# Nanobody mutants against a Minwuia GFA family protein

Target, a GFA family protein from Minwuia: MKVLEGGCLCGAVRYRLFAAPSAVFYCHCRMCQKHAGGPFLAFLTLAADAVQWAGEPAVWRSSDIAVRAHCGACGTPLYWQGDDLKDEFDIALATLDEPDAFPPREHLWTESARAWPVIEDGLPRHARERDGSG

Starting nanobody, numbered sequentially along its chain: EVQLVESGGGLVQAGGSLRLSCAASGRISSRYVMGWFRQAPGKERTFVARITRRGGSTYYADSVKGRFTISRDNAKNTVYLQMNSLKPEDTAIYYCAAYVVSHDGSYTYYWGQGTQVTVSS

Folding the sequences together gives this model.
Amino acid sequence: MKVLEGGCLCGAVRYRLFAAPSAVFYCHCRMCQKHAGGPFLAFLTLAADAVQWAGEPAVWRSSDIAVRAHCGACGTPLYWQGDDLKDEFDIALATLDEPDAFPPREHLWTESARAWPVIEDGLPRHARERDGSG
Amino acid sequence: EVQLVESGGGLVQAGGSLRLSCAASGRISSRYVMGWFRQAPGKERTFVARITRRGGSTYYADSVKGRFTISRDNAKNTVYLQMNSLKPEDTAIYYCAAYVVSHDGSYTYYWGQGTQVTVSS
Repeated sequence: MKVLEGGCLCGAVRYRLFAAPSAVFYCHCRMCQKHAGGPFLAFLTLAADAVQWAGEPAVWRSSDIAVRAHCGACGTPLYWQGDDLKDEFDIALATLDEPDAFPPREHLWTESARAWPVIEDGLPRHARERDGSG
Repeated sequence: EVQLVESGGGLVQAGGSLRLSCAASGRISSRYVMGWFRQAPGKERTFVARITRRGGSTYYADSVKGRFTISRDNAKNTVYLQMNSLKPEDTAIYYCAAYVVSHDGSYTYYWGQGTQVTVSS
């Protein structure tokens, strides 16, 4: 109902969200770890037409099948987008101005998770992607 | 486990039409990109069409553009391929696929058993 806002650390790239996310999750894959410089990155999935950007994210091809974006001035990771999923963005959850508005509901790629952060939240865990089993 | 069941294949004369259906188990149709691939005898499996999980974007191989239409009904967990103006070169086993584009840079695919389409001249 309320428009949510977020952006990078320095404020050069901002966004407004006009819909609720369809998914909120941790990703423990190695690429997300390296992009964040941390043990995982959390995301919320938004329909692309429900996201309004101010400032331009710096976009680069992070794999043969997807791009990742960050703020070109401060480096804050902003989103992931698959080539086959251009009608959506996976936006870095912690860049919301109110980051607790949508807590994660699941963990993806736990087979690549680091051993040193201890997470005991009882949420569904998937070794890789969601497979429809649970 | 994810399961996909195709139906609607058969023998049809050139210029005719068929509608393929793919019933998906559980949550798969709402979380995955759904698509159709085909394999002609002695050839590799090739892309035909795909549709995003929300149904907002469709993509087609050049060889089928304008003749084939992919659609989905998330309430029924079903994906369809309407095939019009069929040609003998469309003869193949048609496979339904469900897949996700992963943050780790990979696709994870689930395949149906395939349904035969034969287009006679």

All structures and binding changes here are computed predictions, not experimental observations.

## 1. V33K/H103F

Does V33K/H103F make a better or a worse binder?

A far worse one, by prediction, so the starting design remains the running best. Binder V33 rests against target L85. Binder H103 nestles among target F25, C27, C32, F43 and W80, hydrogen bonding to D90 and, through backbone, R68. The mutant cannot be placed reliably, and either the added charge or the lost polar ring could be responsible.

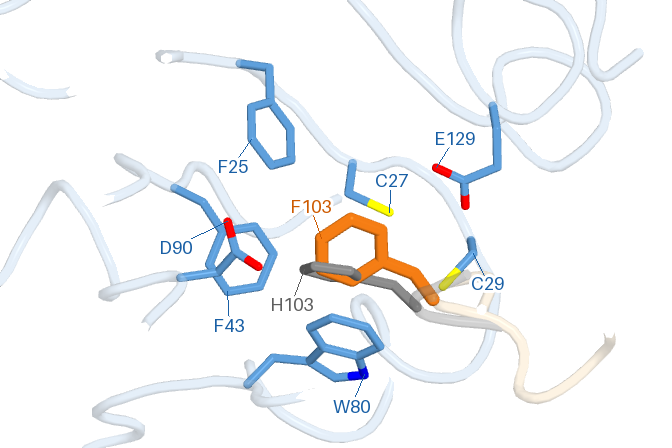
H103F near target F25, F43, W80 and D90, with the old side chain gray, the new one orange and target residues blue. These views use one predicted model apiece and draw its polar contacts as dashes; a bond that most other predictions lack is treated as absent in the text.

## 2. Y32Q/S102R

How does Y32Q/S102R affect binding strength?

Predicted strength decreases. Binder Y32 hydrogen bonds to the backbone of target R130, and binder S102 to target W109 and E129. Arginine may be too bulky to replace that serine, but the mutant's position is uncertain.

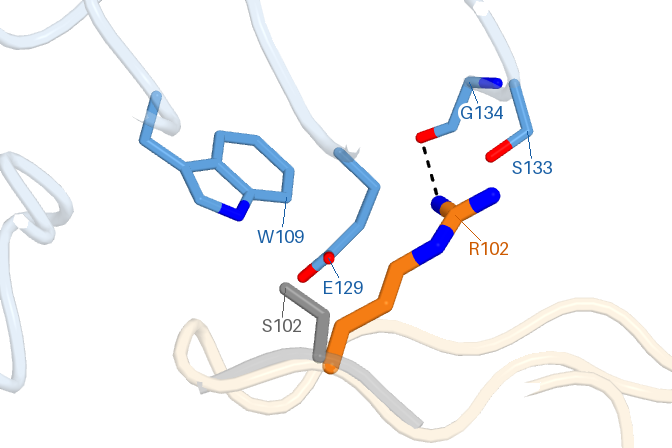
S102R with target W109 and E129.

## 3. R31K/G105H

Does R31K/G105H gain or lose affinity?

It is predicted to lose affinity. Binder R31 lies against the like-charged target R130, while binder G105 grazes target M31, S63 and I65. No dependable pose emerges, leaving the cause open.

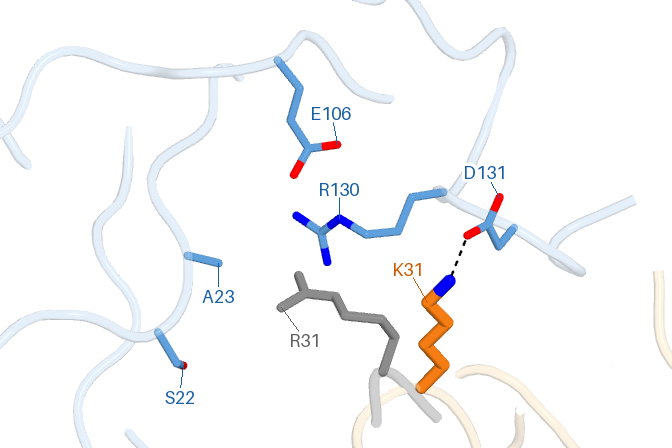
R31K with target R130 and D131.

## 4. R50Q

Would dropping R50Q from the panel mean missing a better binder?

No, computed binding declines. Binder R50 in CDR2 forms a salt bridge with target D84. The mutant's placement is unclear, but neutral glutamine cannot supply that charge pairing, which probably explains the loss.

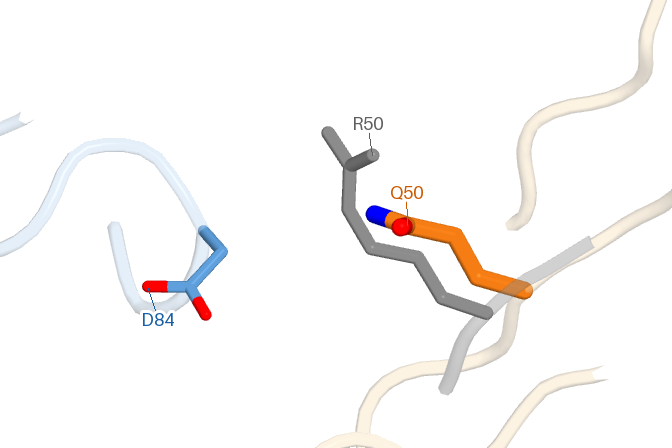
R50Q with target D84.

## 5. H103I

Is the binder better or worse with H103I?

It is predicted to be far worse, with no trustworthy pose. Binder H103 in CDR3 both fits among the target's aromatic residues and cysteines and hydrogen bonds to target D90. Isoleucine lacks the flat ring and its nitrogens, so hydrophobicity alone seems insufficient here.

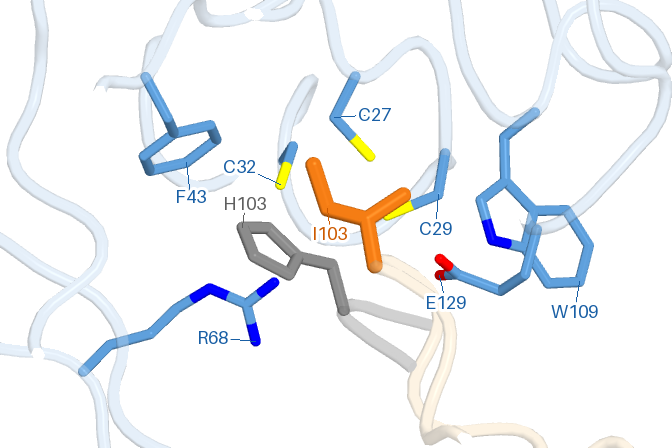
H103I, laid onto the earlier design's pose, near target C27, C32, F43 and R68.

## 6. G55L

What does G55L do to binding strength?

Predicted strength increases, and this mutant becomes the running best. Binder G55 in CDR2 makes no lasting contact, whereas leucine reaches target A47, D87 and E88, probably covering unused surface. Its neighbors gain too: binder T52 meets target L85, binder R54 meets target S22, and binder S57 hydrogen bonds to target D87.

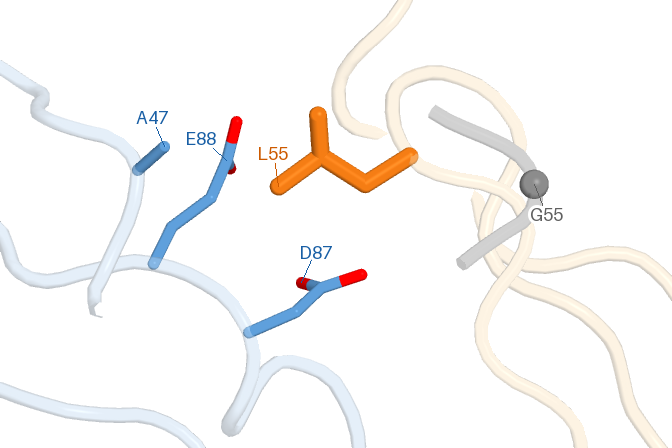
G55L with target A47, D87 and E88.

## 7. Y32W/S102H

Is affinity gained or lost with Y32W/S102H?

It is lost in the prediction. Binder W32 gives up the tyrosine's contact with target D131. Binder H102 touches target W109 and E129 without serine's hydrogen bonds to them, and CDR3 loses contacts with target D84 and L85. Either larger side chain may fit poorly.

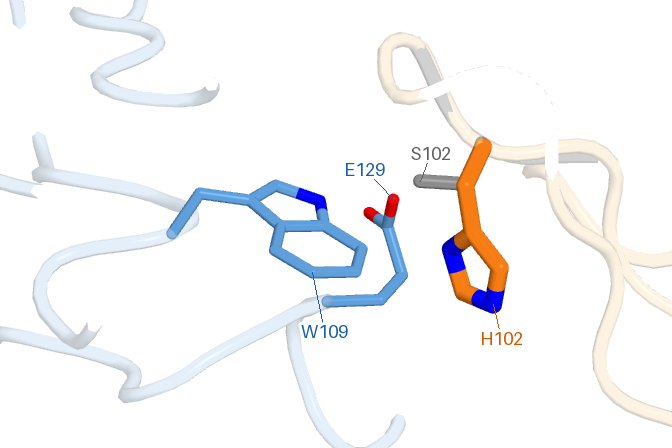
S102H with target W109 and E129.

## 8. S102G/H103E

Would skipping S102G/H103E mean overlooking a better binder?

No, predicted binding falls sharply, and the pose is unresolved. Glycine removes the binder hydroxyl that bonds to target W109 and E129. Glutamate brings negative charge where histidine bonded to target D90, so repulsion may contribute.

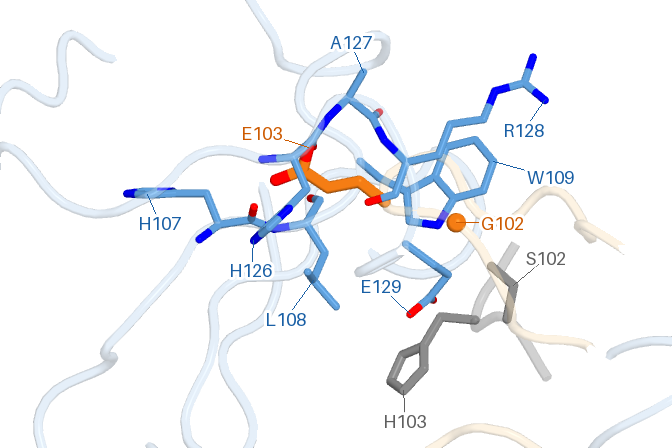
S102G/H103E, laid onto the earlier design's pose, near target W109 and E129.

## 9. Y32F/L55V

Does Y32F/L55V yield a better or a worse binder?

A worse one, as modelled. Binder F32 still touches target D131, but the shorter V55 keeps only target D87, losing A47 and E88. Binder V33 also leaves target D84. Reduced reach is a plausible cause, though the missing tyrosine hydroxyl may matter.

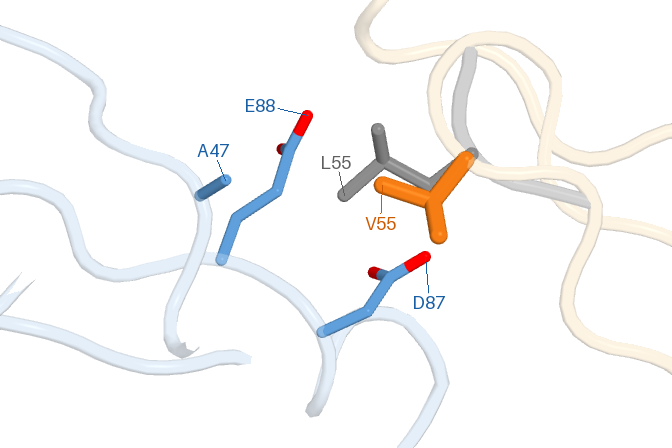
L55V with target A47, D87 and E88.

## 10. I28L/Y107A

What is the impact of I28L/Y107A on binding strength?

Computed strength increases, and both mutations join the running best. Binder residue 28 only brushes target G132, before and after. Binder Y107 lies against target I65 and hydrogen bonds to D84, whereas alanine merely skims I65. These contacts do not explain the gain.

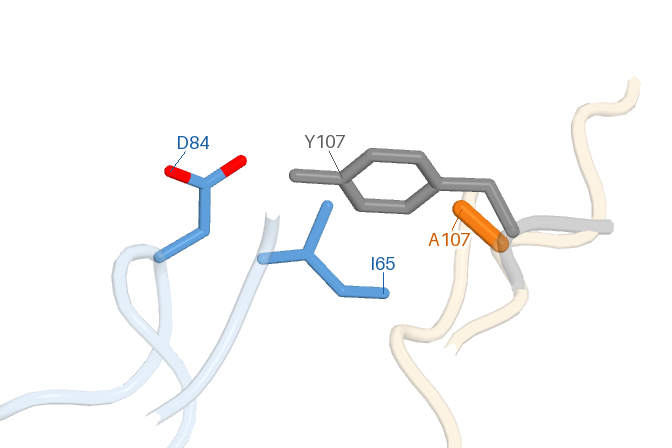
Y107A with target I65 and D84.

## 11. G56N/V100R

Does the G56N/V100R mutant gain or lose affinity?

It suffers a large predicted loss. Binder N56 drops glycine's faint contact with target D87. Binder R100 turns valine's contact with target E129 into a salt bridge, but approaches the positive target R130. Meanwhile binder R50 loses its salt bridge to target D84. The new ion pair may cost more than it returns.

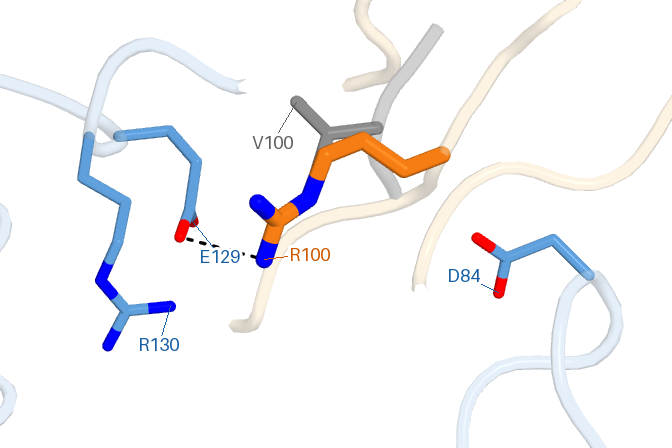
V100R with target D84, E129 and R130.

## 12. R31K/S106T

Would leaving out R31K/S106T forfeit a better binder?

No, modelled binding declines. In the running best, binder R31 now touches target L85 and forms salt bridges with E88 and D90. Lysine loses all of these, perhaps lacking arginine's reach and broad charged tip. Binder residue 106 stays marginal to target I65 and W109, making R31K the likelier cause.

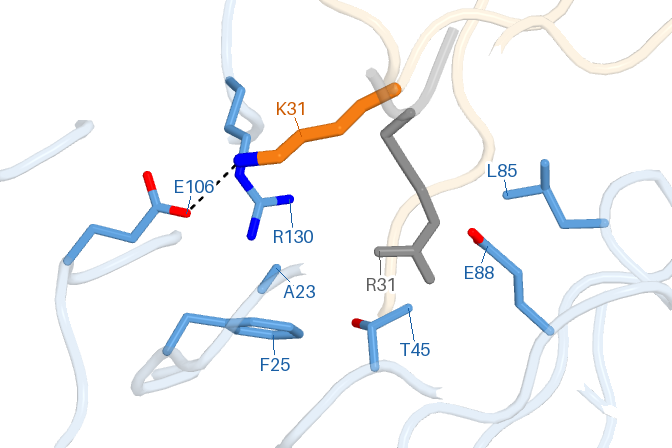
R31K with target L85, E88 and R130.

## 13. V100G/V101D

Is V100G/V101D a change for better or worse?

For much worse, by prediction. Binder G100 loses valine's contact with target E129. Binder D101 hydrogen bonds to the backbone of target D84, but loses L85 and sets a charge against target I65 and W80, which probably prefer valine. Binder V33, R50 and T52 also shed contacts.

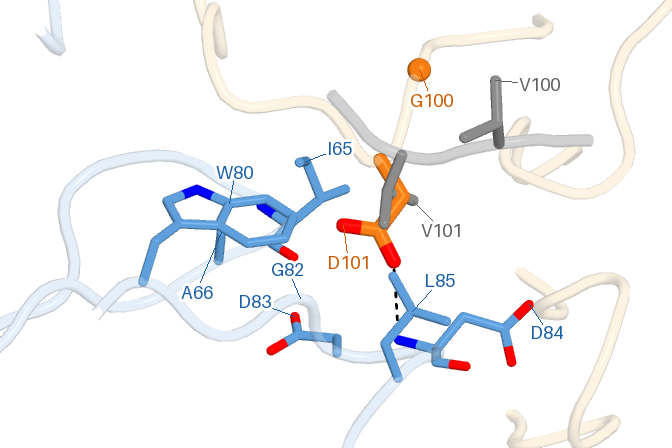
V100G/V101D with target I65, W80, D84 and L85.

## 14. R53W/G105D

How does binding strength respond to R53W/G105D?

It is predicted to increase, and both mutations enter the running best. Binder residue 53 has no stable contact before or after. Where glycine hardly reached the target, binder D105 touches target M31, hydrogen bonds to S62, S63 and W80, and forms a salt bridge with R68. This network probably drives the gain, although G105D is not tested alone.

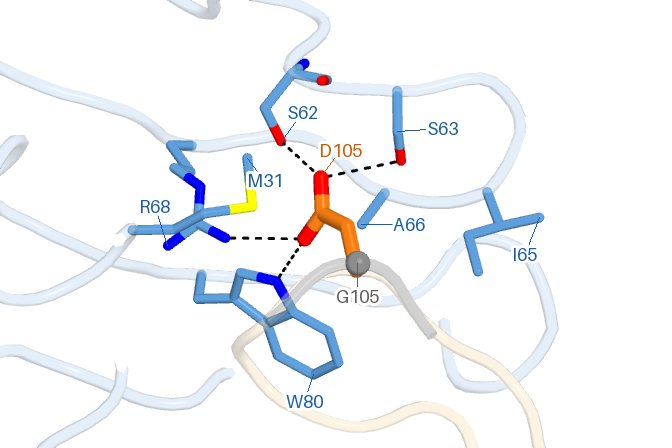
G105D with target M31, S62, S63, R68 and W80.

## 15. Y32N/R50Y

Does affinity rise or fall with Y32N/R50Y?

Predicted affinity falls steeply, and no reliable pose is found. Asparagine removes the binder ring lying against target D131 and G132. Tyrosine, like glutamine earlier, cannot replace binder R50's salt bridge to target D84.

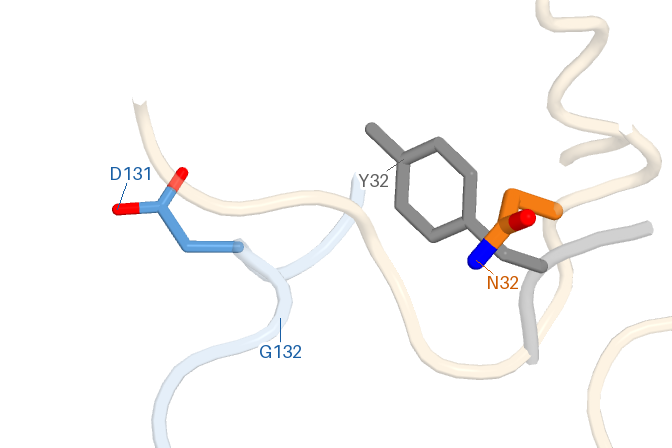
Y32N with target D131 and G132.

## 16. V33Y

Would omitting V33Y mean passing over a better binder?

No, computed binding is far weaker. Binder V33 in CDR1 sits against target D84 and L85. The mutant's placement is uncertain, but tyrosine is probably too large for that space.

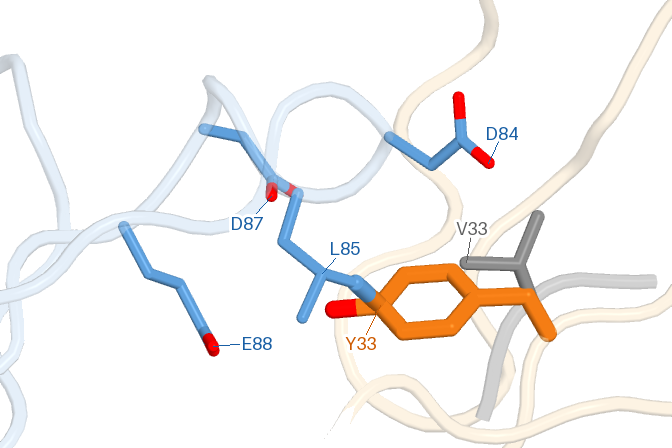
V33Y with target D84, L85, D87 and E88.

## What this target wants

The best design overall carries I28L/R53W/G55L/G105D/Y107A and is predicted to bind far better than the start, with a confidently modelled interface.

Its sequence is: EVQLVESGGGLVQAGGSLRLSCAASGRLSSRYVMGWFRQAPGKERTFVARITWRLGSTYYADSVKGRFTISRDNAKNTVYLQMNSLKPEDTAIYYCAAYVVSHDDSATYYWGQGTQVTVSS

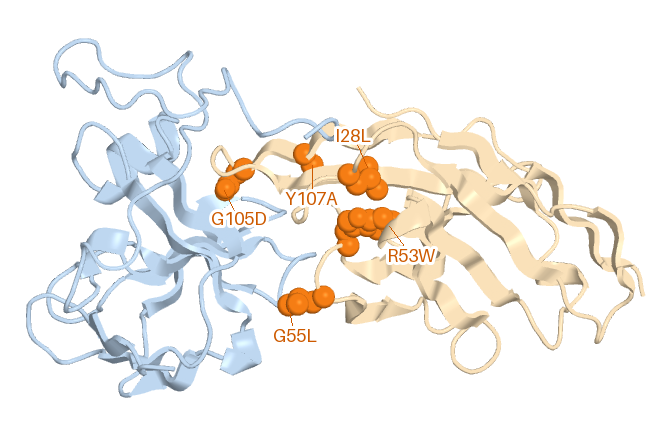
The final complex, with the target pale blue, the binder pale orange and the mutated side chains as orange spheres.

In the binder's CDR3, the predictions favor histidine at 103 for the target's aromatic, cysteine-lined pocket, and aspartate at 105 facing target R68, S62 and S63. They also favor valines at 100 and 101 and a small hydrogen-bonding serine at 102, although these positions change only in paired mutations.

Around the target's acidic stretch from D84 to D90, they favor binder arginines at 31 and 50, a compact valine at 33 and a leucine at 55 long enough to reach target A47. Tyrosine remains the preferred residue at binder position 32, while the tyrosine at 107 appears dispensable.

The predictions argue against replacing binder H103, neutralizing R50, enlarging V33 or S102, or charging V100 or V101. The best-explained gains come from giving binder glycines side chains that suit the neighboring target surface, while leaving these anchors intact.